Biochemist: This site on a Holliday junction resolvase from unclassified Caudoviricetes mixes nonpolar side chains with lysines, arginine and glutamates. A binder has to cover the greasy surface while accommodating charges of both signs.

The target sequence is: MSNKKYLWAFDISLRNTGLAIYDLEEKKFIYVGSFLTEKIYATKQYKGLNLHALKLKRITEWIKELYLKYPPEVVAMEQIISKKKKTAKGFAFAQHNDIIALSKVHGVIQCMLWKFPMEIYSPTTIKKHVIKGNASKDLVQDILKLRFPYIDFQDDDQSDAVAVAVTYLVEKGLIEWKKPLIKDVVKTRRENDL

The starting minibinder, 94 residues long, is: MELTKSDIGFLVFLFEAPAANAVKKYLKKHGLTEDSDFTQEQLLEQALAILQAALKHEEEEAAAGDYDPTSRGLRKAIREARAAVRKALREVRA

Computed backbone of the complex, before any changes:
Amino acid sequence: MSNKKYLWAFDISLRNTGLAIYDLEEKKFIYVGSFLTEKIYATKQYKGLNLHALKLKRITEWIKELYLKYPPEVVAMEQIISKKKKTAKGFAFAQHNDIIALSKVHGVIQCMLWKFPMEIYSPTTIKKHVIKGNASKDLVQDILKLRFPYIDFQDDDQSDAVAVAVTYLVEKGLIEWKKPLIKDVVKTRRENDL
Amino acid sequence: MELTKSDIGFLVFLFEAPAANAVKKYLKKHGLTEDSDFTQEQLLEQALAILQAALKHEEEEAAAGDYDPTSRGLRKAIREARAAVRKALREVRA
């Protein structure tokens, strides 16, 4: 176990939870990763188990592993949003099931890390701290790749977790964040796409 | 490495019954209670007992027949944490 101070920032989902761990003393990300549960299946040993419970158990094991390496001082996460309830149809059931799964993971992670201060940010707040509240997800991710070139993002859930961490760091005055001109981000992306 | 009672309590919460039993056994063996003032050596000894019990539990789960990459990572992390606690114990005892 380490005595260093760490920020843990989550992009929580049952399918692929993203986690960014920021060293508050070294002022850099020391872990950016995600935990994919897509390949977890019921087996003979787990016959009769609820598949969500098995996925949740594996997520807790991943968190225990990281806790032993980088014990958190503070935790940040994105708020569950149900702000736009669509008309109740088959589409609404699919969104309902996604929110239920998301809520299960939120509950497990909050329970596991209950003793640490927790900051919960709306998606709009996160985007506003990176660039602007109505920014596209792609723009936010492009900015994070530009700002943290040493991070090899393997998926979008990892960059989303870094966005949560940036929100905490900016709100607490722990990082100096200069918002780039959007035209410069778009120009850089077009040059890198060559 | 510096530990507190709060760190021990959280490890017990995190690693559940095997950890709780390990601390209970340690306290009984040394004539201590949860209300005792612990030295750094005693806190490190409790952490060591927790990590040894947690590793035994995870090894028993793995021996039950299922390969699980997450369980392997957790067992490795427990062994590394145990090594760090053993190093800290040697330094405190020196």

How do they meet?

Structural biologist: All structures here are models, and every outcome is computed by scoring their interfaces, with nothing measured. The binder's first helix lies against target residues including Tyr67, Met112 and Phe116. Its fourth helix and the preceding loop follow the target helix bearing Arg58, Glu61, Glu65 and Leu68. Each round is compared with the baseline, the best design so far.

Biochemist: What does changing binder alanine 77 to serine do?

Structural biologist: It scores about level with the baseline, so alanine stays. In the fourth helix, Ala77 rests against target Glu65 and Leu68. Serine keeps both contacts and adds a hydrogen bond to the Glu65 backbone, which may only repay the cost of taking its hydroxyl out of water.

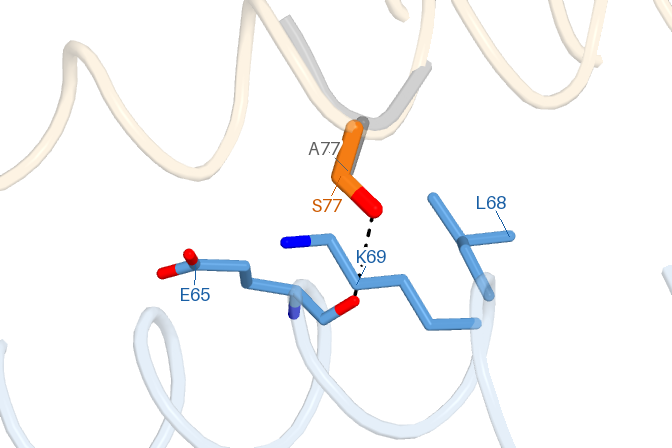
Alanine 77 to serine, with the old side chain gray, the new one orange, and target Glu65, Leu68 and Lys69 blue. In every panel, a dashed line is a polar contact in that particular model; a bond that most other predictions lack is treated as absent in the text.

Biochemist: And alanine 77 to valine?

Structural biologist: That is a large predicted loss. The binder can no longer be placed reliably, so there are no new contacts to read. Since serine is tolerated, I infer that the space beside target Glu65 and Leu68 suits only small side chains.

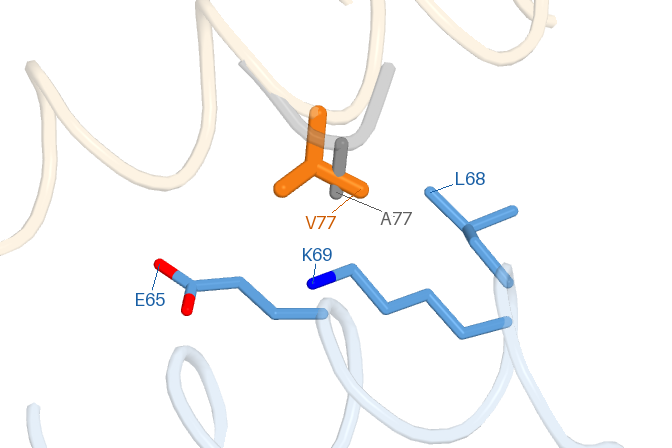
Alanine 77 to valine, beside target Glu65, Leu68 and Lys69.

Biochemist: What about the binder's own tyrosine 67 to aspartate?

Structural biologist: It is predicted to bind better and becomes the baseline. Neither residue at this loop position keeps a consistent contact with the target. However, neighboring binder Asp66 gains salt bridges to target Lys57 and Arg58, while also approaching the like-charged target Glu61. The benefit may be indirect, through a loop that presents Asp66 more favorably.

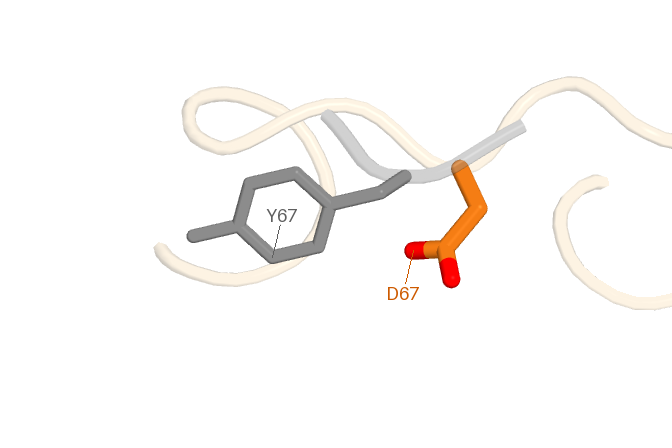
Binder tyrosine 67 to aspartate, with no target residue near enough to draw.

Biochemist: In the first helix, how does leucine 11 to phenylalanine fare?

Structural biologist: It scores below the baseline. Leucine touches target Tyr67, and the ring reaches target Met1 and Leu68 as well, but binder Phe15 loses its contact with target Lys64. The extra bulk may disturb that neighbor one helical turn away.

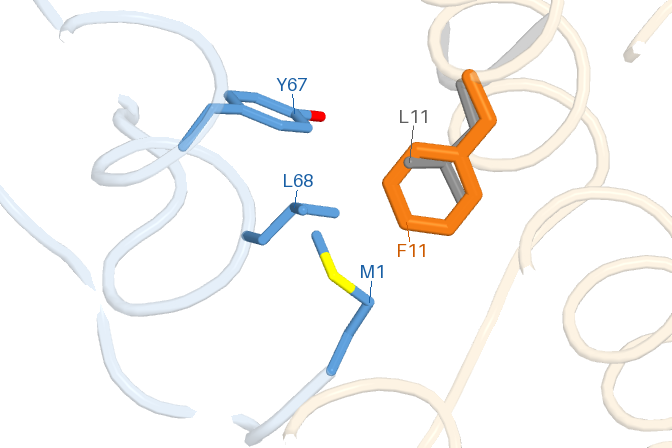
Leucine 11 to phenylalanine, with target Met1, Tyr67 and Leu68.

Biochemist: What happens with phenylalanine 15 to asparagine?

Structural biologist: The variant is inferior by the score. This first-helix ring lies against target Lys64 and Leu68, whereas asparagine finds no lasting partner. Binder Glu61 gains hydrogen bonds to target Gln45 and Tyr46, but these apparently cannot replace the nonpolar cover over a leucine and a lysine's hydrocarbon stem.

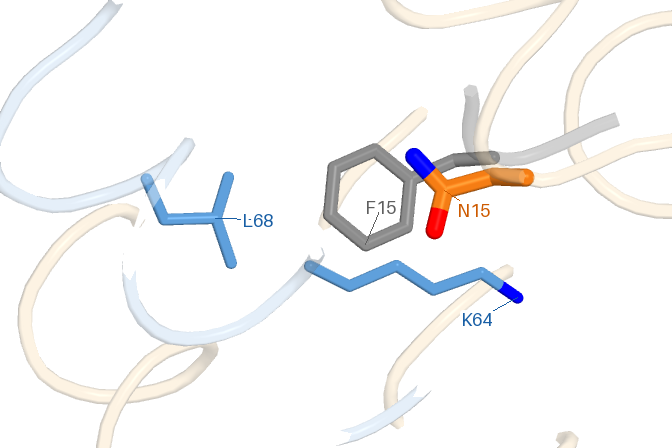
Phenylalanine 15 to asparagine, with target Lys64 and Leu68.

Biochemist: And threonine 70 to leucine, in the fourth helix?

Structural biologist: It is predicted to bind far worse. Both residues contact target Phe35, Arg58, Glu61 and Trp62, but binder Asp68 stops packing against Arg58. Leucine may crowd the adjoining loop, although the contacts hardly explain so large a drop.

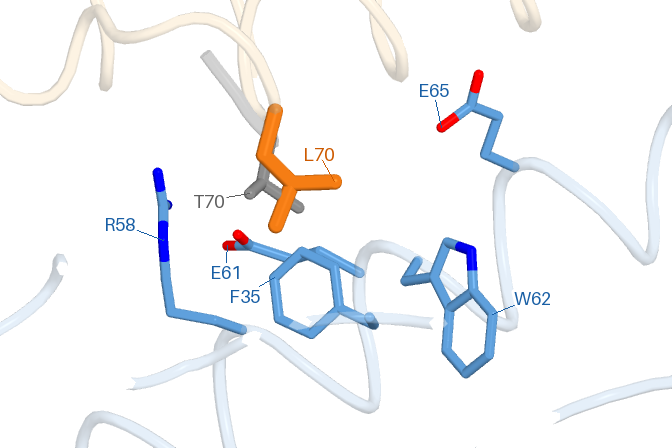
Threonine 70 to leucine, among target Phe35, Arg58, Glu61, Trp62 and Glu65.

Biochemist: What comes of pairing serine 6 to tyrosine with leucine 14 to aspartate?

Structural biologist: A large predicted loss, with no dependable model of the complex. In the baseline's first helix, Ser6 grazes target Lys115 and Leu14 leans on target Tyr67. Burying a carboxylate could be costly, as could fitting in a bulky tyrosine, but this round cannot separate the two.

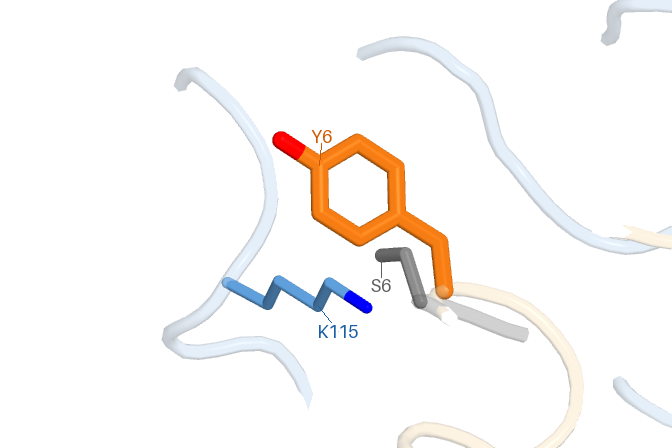
Serine 6 to tyrosine near target Lys115, with the variant overlaid on the earlier design's pose.

Biochemist: How about leucine 14 to threonine alone?

Structural biologist: That scores far below the baseline. Threonine contacts target Lys64, including through a backbone hydrogen bond, but gives up leucine's packing against target Tyr67. Binder Phe15 also loses Lys64, and binder Asp68 comes near the negative target Glu61. Position 14 seems to need leucine's nonpolar reach.

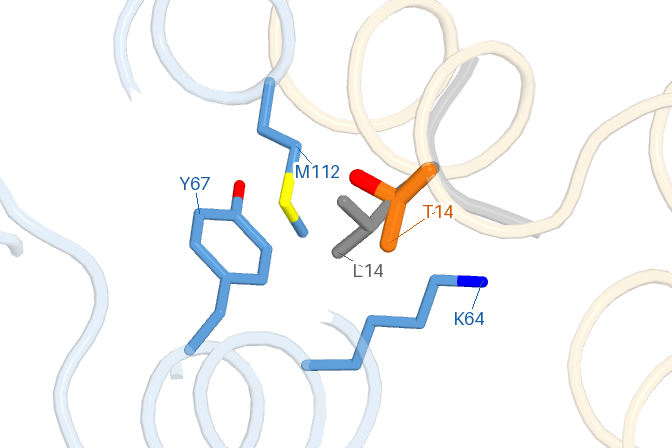
Leucine 14 to threonine, with target Lys64, Tyr67 and Met112.

Biochemist: What about phenylalanine 10 to histidine together with isoleucine 78 to leucine?

Structural biologist: The pair is superior by the score, and both enter the baseline. In the first helix, His10 keeps phenylalanine's contacts with target Tyr67, Lys115 and Phe116, drops Met112 and Leu113, and uses its polar ring to hydrogen-bond with Tyr67. In the fourth, Leu78 touches target Leu68 as isoleucine does.

Elsewhere, binder Leu14 gains target Met112, and binder Ser71 gains a backbone hydrogen bond to target Glu61. Binder Leu74 and Ala81 lose target Glu65 and Leu68, respectively. The histidine's hydrogen bond plausibly helps, but neither substitution can be credited alone.

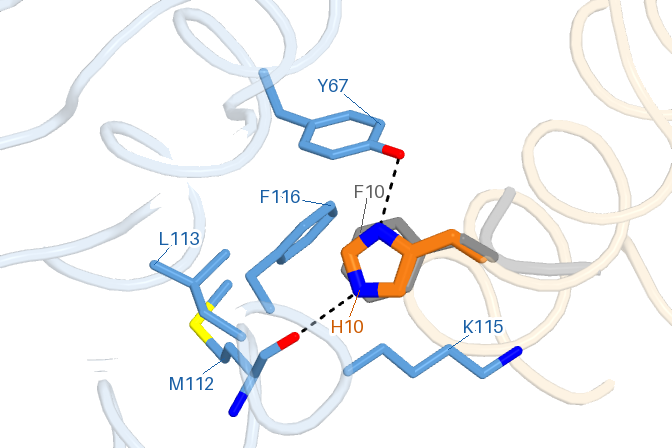
Phenylalanine 10 to histidine, with target Tyr67, Met112, Leu113, Lys115 and Phe116.

Biochemist: On that baseline, what does leucine 11 to valine do?

Structural biologist: It is predicted to bind much worse. Leucine only brushes target Tyr67 and Leu68, and valine meets target Met1 instead. The binder shifts, and its Ser71 loses the backbone hydrogen bond to target Glu61. Despite its light contacts, leucine may help set how the binder sits.

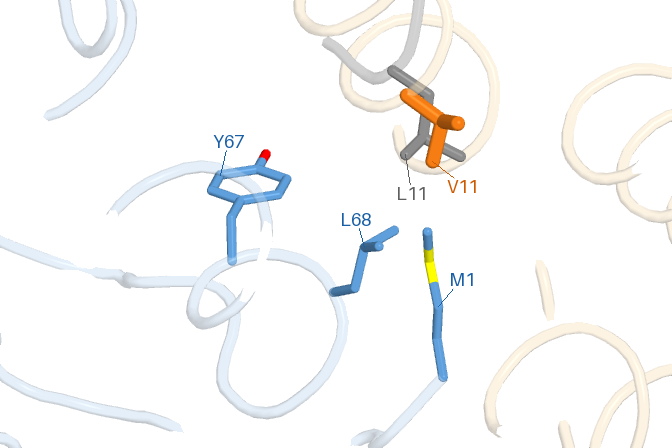
Leucine 11 to valine, with target Met1, Tyr67 and Leu68.

Biochemist: And histidine 10 to tryptophan plus leucine 11 to tryptophan?

Structural biologist: Together they are far inferior by the score. Trp10 retains histidine's partners, including the hydrogen bond to target Tyr67, and adds target Met112, Leu113 and Trp114. Trp11 merely skims target Met1 and Tyr67. Binder Glu16 gains a salt bridge to target Lys64, but binder Leu14 and Ser71 lose their backbone hydrogen bonds to the target, and Leu14 parts from Met112. Either large ring might be unsettling the wider fit.

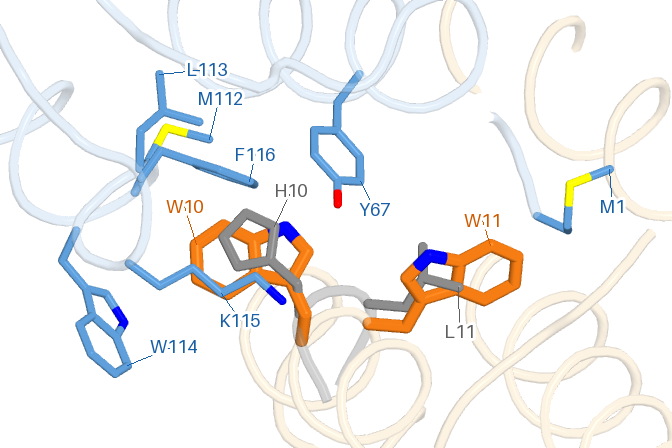
Histidine 10 and leucine 11 each to tryptophan, with target residues including Met1, Tyr67, Met112 and Trp114.

Biochemist: How does leucine 11 to isoleucine compare?

Structural biologist: It brings a large predicted loss. Leucine's faint contacts with target Tyr67 and Leu68 give way to an uncertain placement of the whole binder. With smaller, larger and now equally sized replacements all scoring lower, I suspect leucine's particular shape matters, though its contacts don't show why.

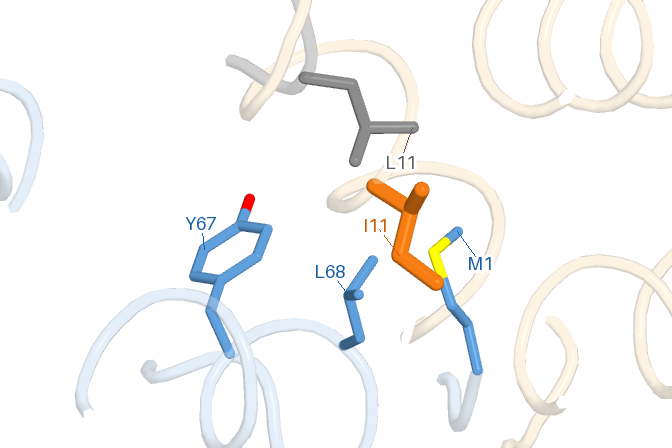
Leucine 11 to isoleucine, overlaid on the earlier pose beside target Met1, Tyr67 and Leu68.

Biochemist: What about the binder's methionine 1 to tyrosine?

Structural biologist: It scores far below the baseline. This terminal methionine nestles against the target's own Met1, while the variant has no trustworthy docking arrangement. A flexible chain may fit there more easily than a rigid ring, but that is conjecture.

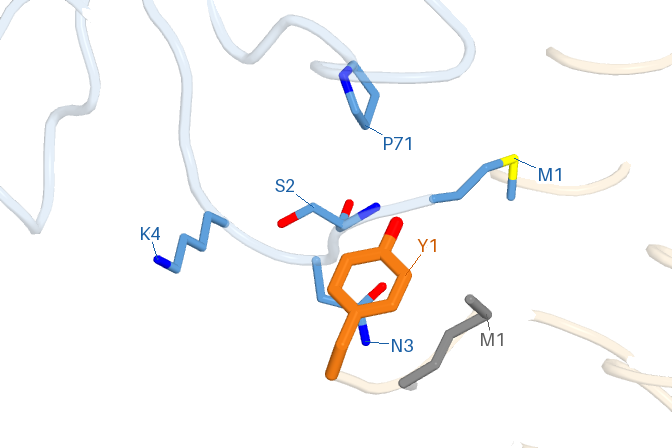
Binder methionine 1 to tyrosine, overlaid on the earlier pose near target Met1, Ser2, Asn3, Lys4 and Pro71.

Biochemist: What follows from binder glutamate 2 to threonine and glutamate 61 to threonine together?

Structural biologist: Predicted binding is essentially unchanged, and neither is kept. Neither glutamate engages the target steadily. Thr2, in the opening loop, forms hydrogen bonds with target Asn3, while Thr61, in the third helix, lightly touches target Gln45 and Tyr46. Binder Ser71 also gains hydrogen bonds to target Arg58 and Glu61. Such polar contacts may do little more than replace bonds to water.

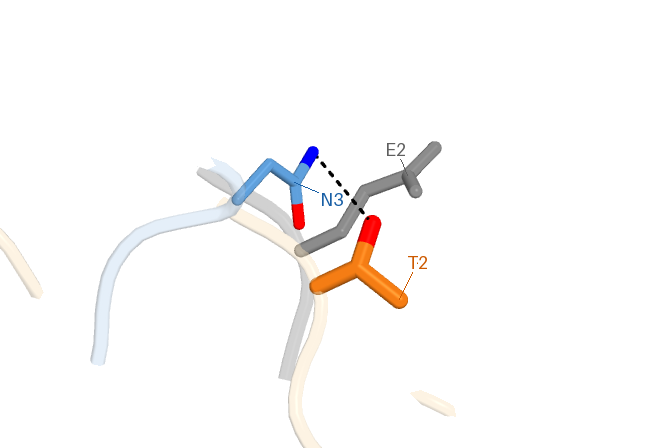
Glutamate 2 to threonine, beside target Asn3.

Biochemist: And glycine 73 to arginine?

Structural biologist: That gives a predicted gain and joins the baseline. Glycine, in the fourth helix, scarcely reaches target Glu65, whereas arginine lies along it and forms a salt bridge. Binder Ser71 trades its backbone bond for other hydrogen bonds to target Arg58 and Glu61, and binder Ala77 regains target Leu68. Charge pairing probably contributes, and replacing glycine may also steady the helix.

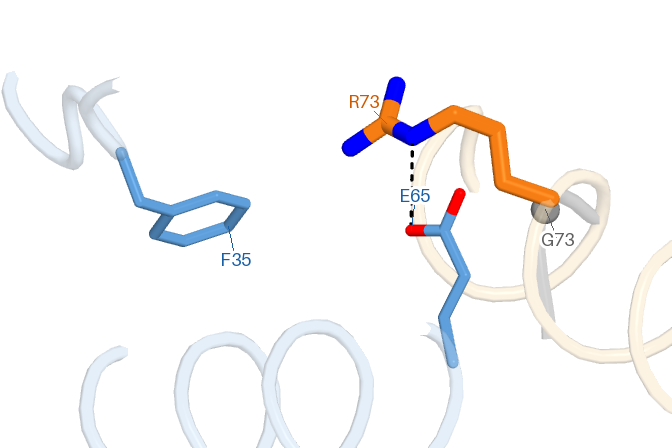
Glycine 73 to arginine, with target Phe35 and Glu65.

Biochemist: What does glutamate 16 to alanine do?

Structural biologist: The variant is predicted to bind far worse, and its position on the target is unresolved. Glu16, in the loop after the first helix, makes only glancing contact with target Lys64. Lost charge attraction could matter, but so slight a contact doesn't account for the result.

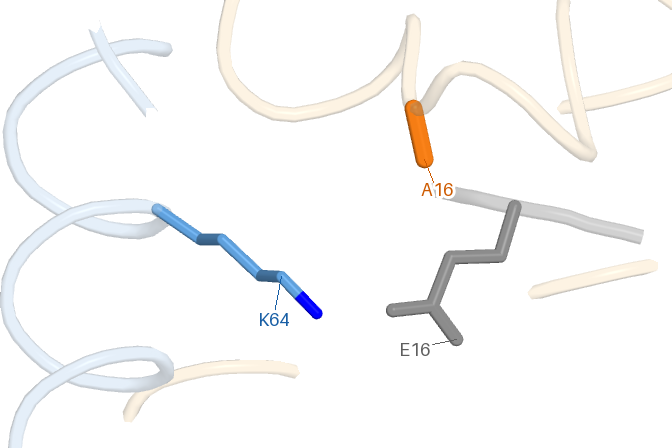
Glutamate 16 to alanine, overlaid on the earlier pose near target Lys64.

Biochemist: Which design comes out best overall?

Structural biologist: The one combining tyrosine 67 to aspartate, phenylalanine 10 to histidine, isoleucine 78 to leucine and glycine 73 to arginine. It scores far above the start, and its interface is modelled with confidence.

Its sequence is: MELTKSDIGHLVFLFEAPAANAVKKYLKKHGLTEDSDFTQEQLLEQALAILQAALKHEEEEAAAGDDDPTSRRLRKALREARAAVRKALREVRA

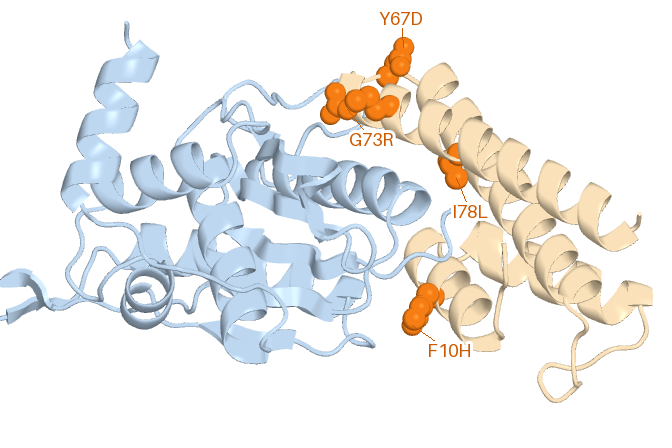
The whole final complex, with the target pale blue, the binder pale orange and side chains that differ from the start as orange spheres.

Biochemist: So what does this target want from a binder?

Structural biologist: The predictions favor a closely fitted nonpolar face. Binder Phe13 covers target Cys111, Met112 and Trp114, while binder Leu11, Leu14 and Phe15 gather around target Lys64, Tyr67 and Leu68. A modest polar ring at binder position 10 and leucine at 78 are favored as a pair, and position 77 is best left small.

Beside that face, they favor complementary charges: an acidic binder loop, with Asp66 and Asp68 facing target Lys57 and Arg58, and binder Arg73 against target Glu65. Between these, binder Thr70 supplies a compact fit and Ser71 supplies hydrogen bonds.

They also favor keeping binder Met1, Leu11 and Glu16, and avoiding short polar side chains at 14 and 15 or larger hydrophobic ones at 70 and 77. Extra contacts alone don't ensure a predicted gain here, especially when they come at the expense of a neighbor's fit.